Mutations in a minibinder against an Actinomycetota nitroreductase

The target was a nitroreductase from Actinomycetota.

Target sequence: MGVLTPLAVKVGSISWMPKLLPQIVKVDAAIQGVSGRRVSLLDIAGLPNIVMLVPGRKSGVPRLTRLLAVPSGENWLIAGSYFGGPTMPQWVFNVRAADEIEVRHSTSSGRFTPRELHDAERDAAWQELRSVWPNFDLYEKRTERLIPVFLLEPID

Starting binder sequence: MNLLEVLKKAYKDDPKIMKELEYVEKNGADDESLLREAFHSIFKSLGVDEPKAIEEFFQIVLRYFKNQ

Here is the predicted structure of the unmutated complex.
Amino acid sequence: MGVLTPLAVKVGSISWMPKLLPQIVKVDAAIQGVSGRRVSLLDIAGLPNIVMLVPGRKSGVPRLTRLLAVPSGENWLIAGSYFGGPTMPQWVFNVRAADEIEVRHSTSSGRFTPRELHDAERDAAWQELRSVWPNFDLYEKRTERLIPVFLLEPID
Amino acid sequence: MNLLEVLKKAYKDDPKIMKELEYVEKNGADDESLLREAFHSIFKSLGVDEPKAIEEFFQIVLRYFKNQ
Repeated sequence: MGVLTPLAVKVGSISWMPKLLPQIVKVDAAIQGVSGRRVSLLDIAGLPNIVMLVPGRKSGVPRLTRLLAVPSGENWLIAGSYFGGPTMPQWVFNVRAADEIEVRHSTSSGRFTPRELHDAERDAAWQELRSVWPNFDLYEKRTERLIPVFLLEPID
Repeated sequence: MNLLEVLKKAYKDDPKIMKELEYVEKNGADDESLLREAFHSIFKSLGVDEPKAIEEFFQIVLRYFKNQ
């Protein structure tokens, strides 16, 4: 959070506005296309994020997705919220079919086992997600589908 | 790389947005006030009817380019 703390607080204030976040992601993707994935707008906003490479379940071709991810010990928590939209993000289906995925964070990368969380374990993870990104409550209210939650556990 | 180039890349398939960005490019690509006005117009047209949120987003993006 360091040098960006005052700006990150301001971004946190607007982050519950789900109409804007998809546009932030689109602009960030354009930045990443020219910058070679050095620094993202999510990093400047002080939001924890990863890039994951997940094999396409039909094609086998790796799919690259940048998303908000909450650290939990050595693990990562992610949610298939798609900003509270009614449609499940395609990466969810790929992750469900994957035995392992590659996760990149900062200058590090590693292999992770994705595990979909259910019941009490999901509820606990949901509280961790909400503590970092309160707009997950808004996304939950916007949709009737249960937002899937995954724990990414490092292999080794 | 600058904000205008990034916006043109992000919205290259939207002719209305591209026309607005081309106007900014022609009339003052480094003019912060013109960039701010265009930024607000673009995201309002995309359904973000939250002027304060759009301004905060503009400042985040502007800071990204000022720190590069």

All structures and effects on binding described here are computed predictions, plausible but not measured.

1. A10L+E56Q ranked far worse than the starting design. Binder A10 had lain lightly against target K26, V27 and A30, and binder E56 had grazed target K10 and I14. The mutant could not be placed reliably on the target, and neither mutation could be blamed alone.

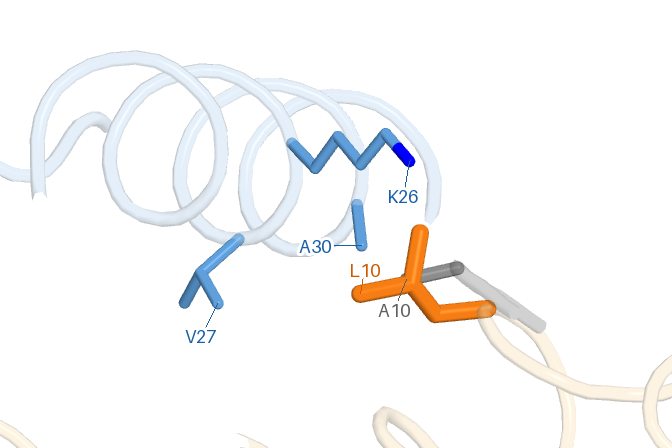
A10L near target K26, V27 and A30, with the old side chain in gray, the new one in orange and target residues in blue. Throughout, dashed lines are the polar contacts of just the one model drawn; only those that persist from model to model count as bonds in the text.

2. V61L ranked better and was carried forward. In binder helix 4, valine had rested on target L41, whereas leucine lightly touched target V27, I31, L41 and I44. The longer side chain may have suited this broad hydrophobic patch, although contacts also shifted elsewhere.

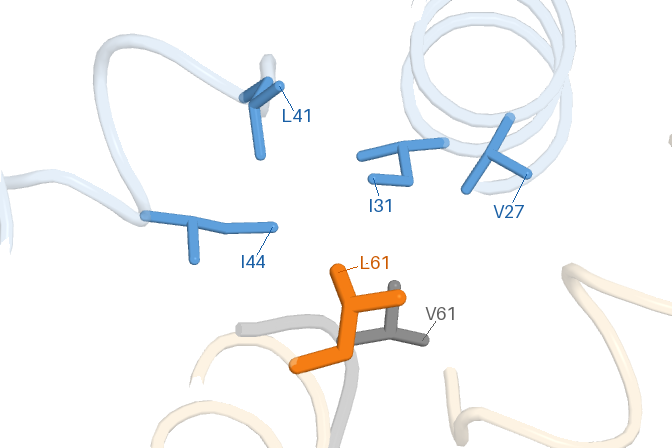
V61L with target V27, I31, L41 and I44.

3. Y64A ranked lower than the best design so far. The helix 4 tyrosine had covered target V39 and I44, while alanine reached only I44. Removing the ring probably left hydrophobic surface exposed.

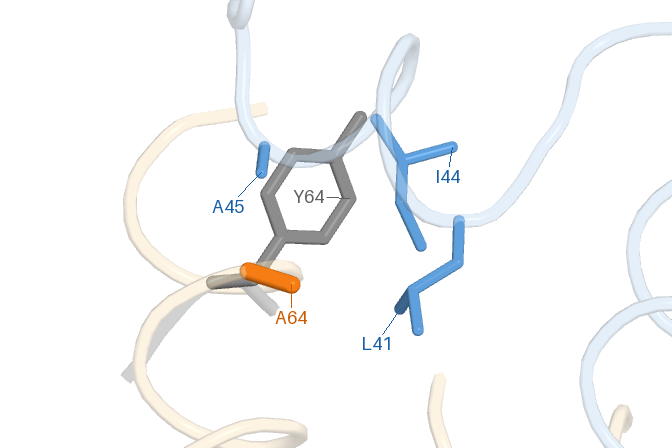
Y64A near target L41, I44 and A45, with the old binder laid onto the new pose.

4. With A10M, computed binding went down sharply. The helix 1 alanine had fitted against target K26 and V27, and the mutant had no dependable binding position. This suggested too little room for a long side chain.

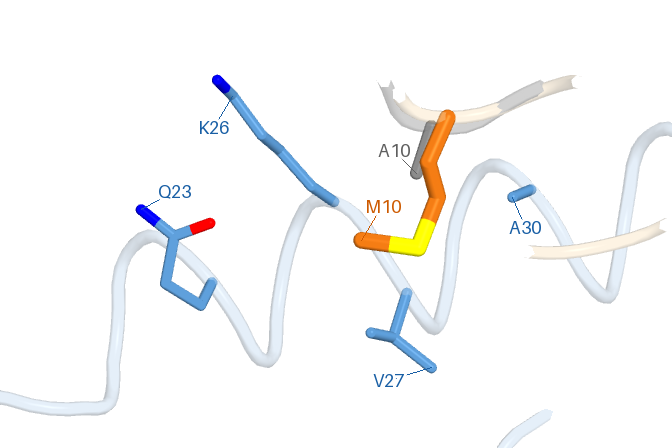
A10M with target Q23, K26, V27 and A30.

5. N2T+V6F+F43M+E50D ranked far lower. Binder V6 had contacted target A30 and I31, binder F43 target L20 and Q23, and binder E50 target M17; binder N2 had no steady partner. The candidate's placement was uncertain, so contacts could not identify the cause.

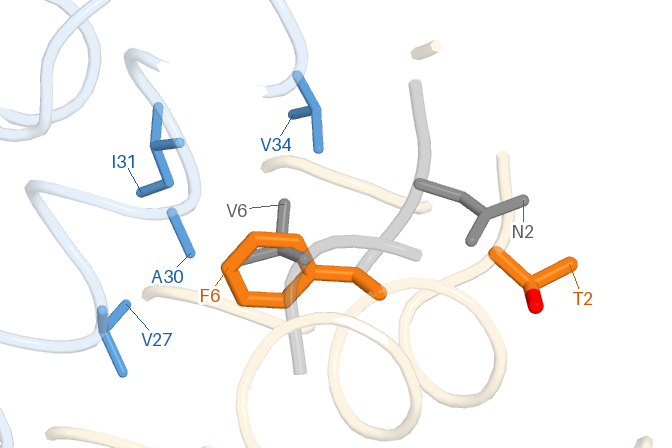
V6F and N2T with target V27, A30, I31 and V34.

6. Y64V produced a large drop in computed binding. Like alanine, valine kept the contact with target I44 but not with V39, which binder M1 also lost. Neither small hydrophobic residue seemed able to replace the ring's reach, though the contacts did not explain why valine fared worse.

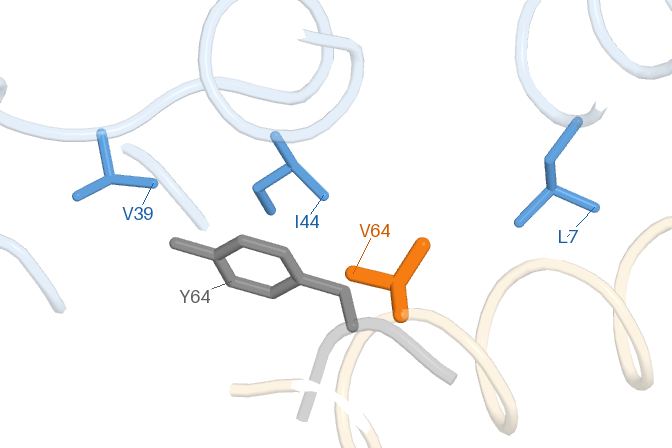
Y64V with target L7, V39 and I44.

7. A10V ranked far worse. Valine still met target K26 and V27, but binder M1 lost target S35 and V39, and binder V6 lost target A30. Even this modest added bulk may have nudged helix 1 away, and valine also favors helices less than alanine does.

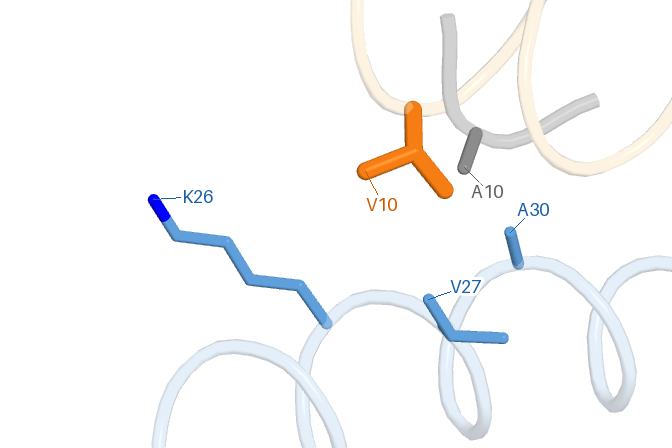
A10V with target K26, V27 and A30.

8. For V6E+L46G+E50D+Y64F, computed binding fell steeply. The binder shifted, with its E6 meeting target A30, G33 and V34 but not I31, and its G46 only brushing target Q23, where leucine had rested. Binder D50 traded target M17 for a hydrogen bond to W16, while binder F64 kept target V39 and I44 and added L4. A charge on a hydrophobic surface and the loss of a leucine were plausible causes, but neither was isolated.

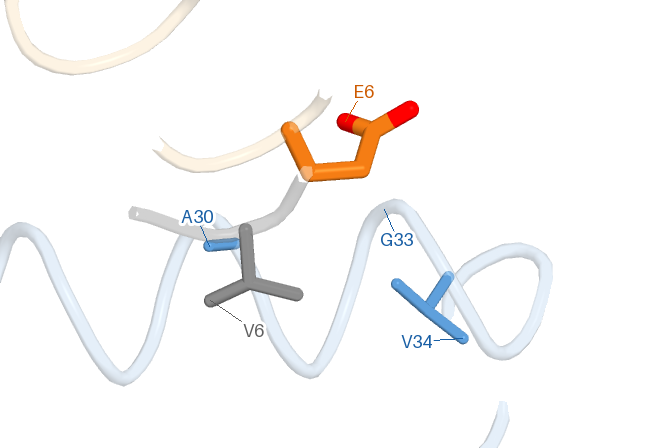
V6E near target A30, G33 and V34, with the old binder laid onto the new pose.

9. A10L+Y11I ranked lower. Binder L10 stayed against target K26 and V27. Binder Y11 had touched both and hydrogen-bonded to target Q23, whereas isoleucine made no lasting contact. The decline was smaller than in the earlier candidates with a larger residue 10, perhaps because the backbone of binder L46 took up a hydrogen bond to target Q23.

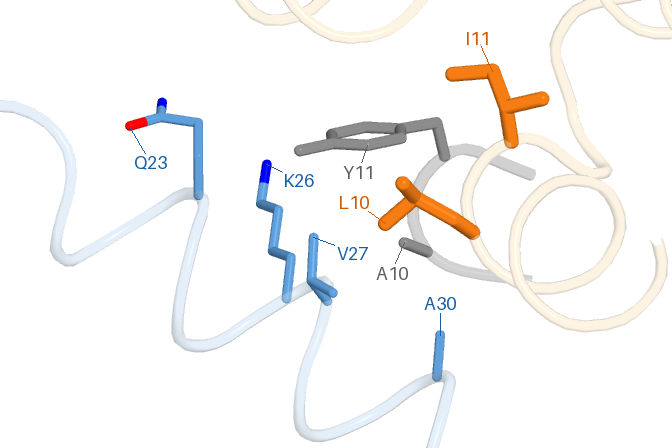
A10L and Y11I with target Q23, K26, V27 and A30.

10. M1L+A10L ranked far below the best design so far. Binder M1 had stretched across target I31, V34, S35 and V39, of which leucine retained only V34. Binder L10 added target A30, but its neighbors K9 and Y11 lost target A30 and K26, respectively. Shorter reach at the terminus and crowding in helix 1 may both have contributed.

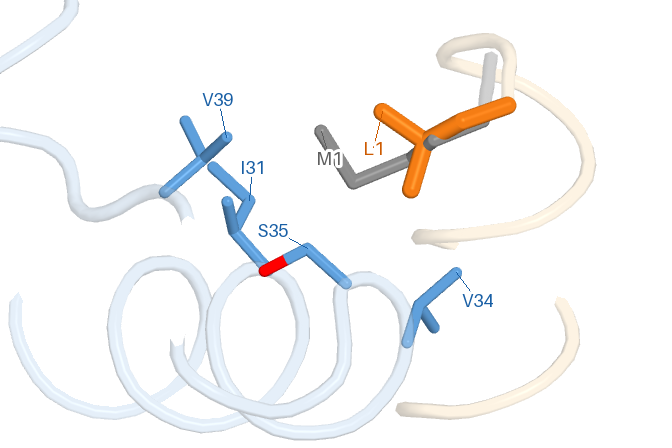
M1L with target I31, V34, S35 and V39.

11. With E56L+Q59E, computed binding went up, and both mutations were kept alongside V61L. In helix 4, glutamate 56 had leaned on target I14, whereas leucine lightly met target L7, K10, V11 and I14. Binder residue 59, previously without a steady partner, now grazed target L7. Binder I60 and Y64 also gained target L4, and binder R63 gained target L7. Removing a charge from this largely hydrophobic face may have helped the helix settle, but the mutations were not tested separately.

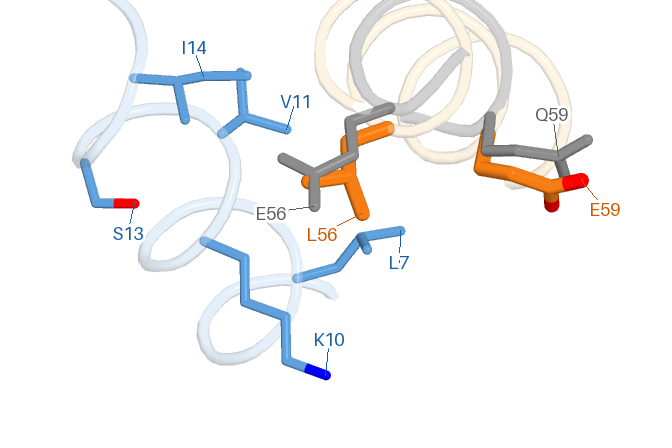
E56L and Q59E with target L7, K10, V11, S13 and I14.

12. V6Y+E59I+L61F+R63L ranked far worse than the new best design so far. Binder V6 and L61 had both faced the region around target I31, while binder E59 and R63 had lain by target L7. No reliable complex was predicted. The new rings may have overfilled the interface, though any of the mutations could have been responsible.

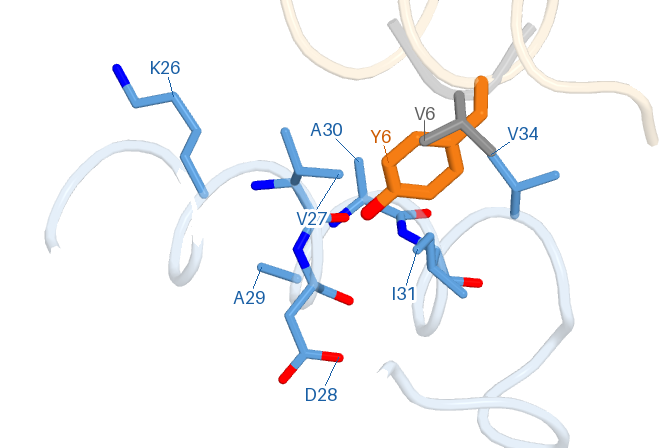
V6Y near target V27, A30, I31 and V34, with the variant laid onto the earlier design's pose.

13. M1Y+V48L lowered computed binding. Binder Y1 kept target V34 and S35 but lost I31 and V39. In the binder loop, L48 retained target K19 and L20 and added Q23. As with M1L, the replacement covered less than the flexible methionine, which might account for the decline.

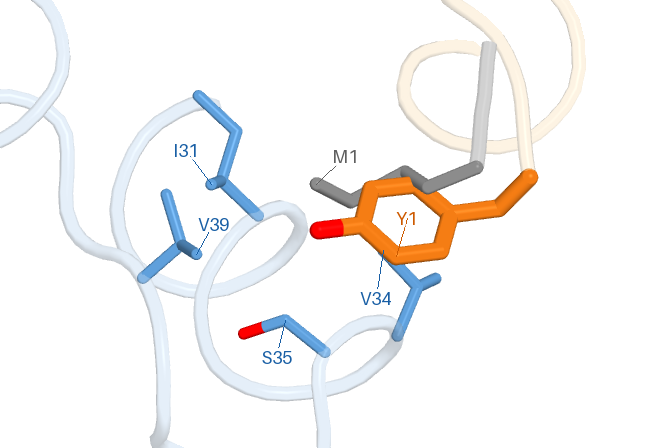
M1Y with target I31, V34, S35 and V39.

14. L35Q+F43L+E50V+I60M ranked higher and became the best design so far. In helix 4, M60 kept isoleucine's contacts with target L4, L7 and A8 and extended to target L41, bridging two hydrophobic stretches. Binder L43 retained target Q23 but gave up L20, and binder V50 met target M17 as glutamate had. Binder residue 35 had no stable contact in either form. This candidate alone could not show which mutation helped.

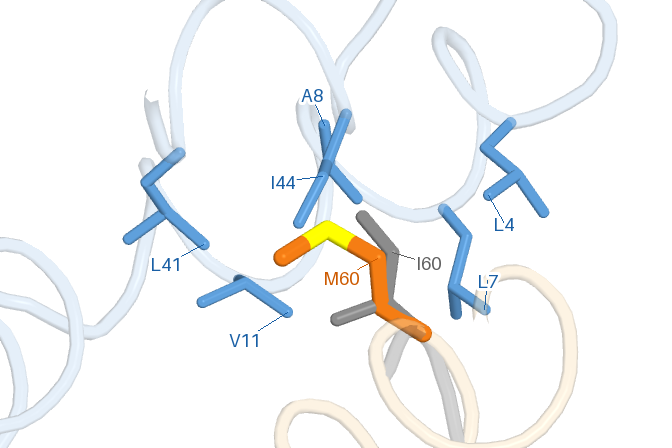
I60M with target L4, L7, A8, V11, L41 and I44.

15. E59D ranked worse. Binder E59 had by now settled against target L7, which aspartate scarcely reached, and binder A10 lost target V27. Since the charge was unchanged, side-chain length or glutamate's greater preference for helices probably mattered.

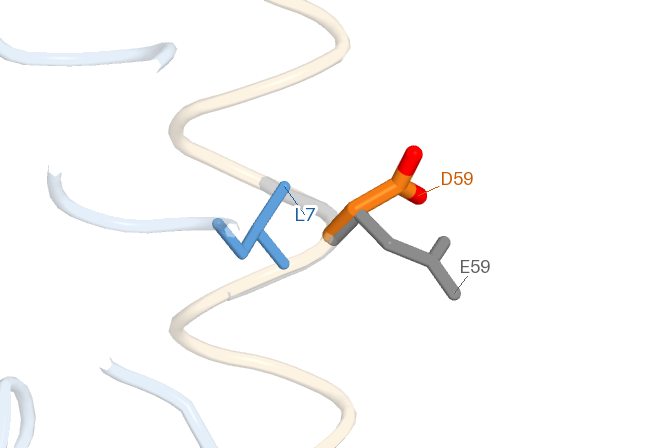
E59D with target L7.

16. The reversion M60I sent computed binding far down. Isoleucine kept target L7 and A8 and gained V11, but lost L4 and L41. This isolated the value of binder M60 in this background, where its long, unbranched side chain likely spanned a gap that isoleucine could not.

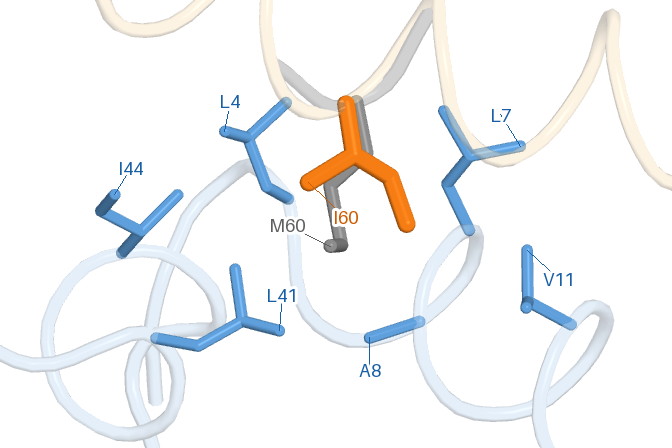
M60I with target L4, L7, A8, V11, L41 and I44.

17. G47W ranked far lower. Tryptophan, like glycine, only skimmed target K19, and neighboring binder V48 lost its contact with that lysine. This small change hardly explained the large drop; the binder loop may need a backbone shape that glycine adopts more easily.

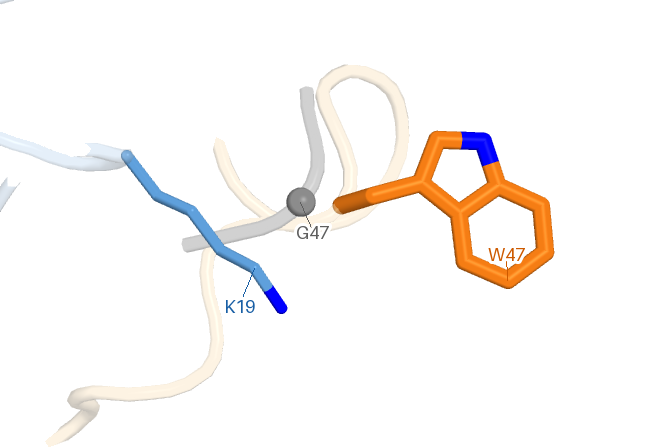
G47W with target K19.

Candidate 14 was the best design overall. It carried L35Q+F43L+E50V+E56L+Q59E+I60M+V61L, ranked far better than the starting design and had a confidently predicted interface.

Final binder sequence: MNLLEVLKKAYKDDPKIMKELEYVEKNGADDESLQREAFHSILKSLGVDVPKAIELFFEMLLRYFKNQ

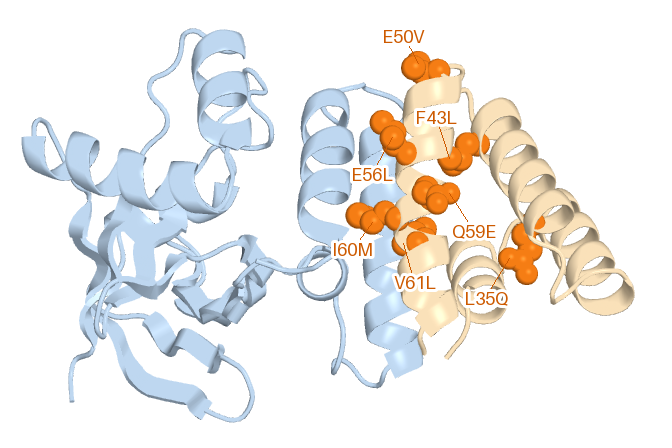
The final complex, with the target in pale blue, the binder in pale orange and side chains that differ from the start as orange spheres.

Overall, the predictions favored a binder that covered the target's hydrophobic helices with side chains of closely matched size. Binder helix 4 carried much of the interface. It did best with a long, flexible methionine at 60 reaching target L4, L7, A8 and L41, leucine rather than valine at 61, and the ring of Y64 against target L4 and I44. Binder L56 and E59, both beside target L7, were favored as a pair, and glutamate was preferred to aspartate at 59.

Elsewhere, the best-ranked designs kept binder M1 across target I31, V34, S35 and V39, a compact valine at binder position 6, and a small alanine at position 10 against target K26 and V27. They also kept the hydrogen bond from binder Y11 to target Q23, and the hydrophobic binder residues L46 and V48 near target K19, L20 and Q23. Of these positions, only 10 was tested alone. The predictions argued against enlarging binder A10 or G47, replacing Y64 with a small residue, or returning M60 to isoleucine. Less certainly, because other mutations were present, they disfavored replacing binder M1 or Y11, placing a ring or charge at position 6, and placing a ring at position 61.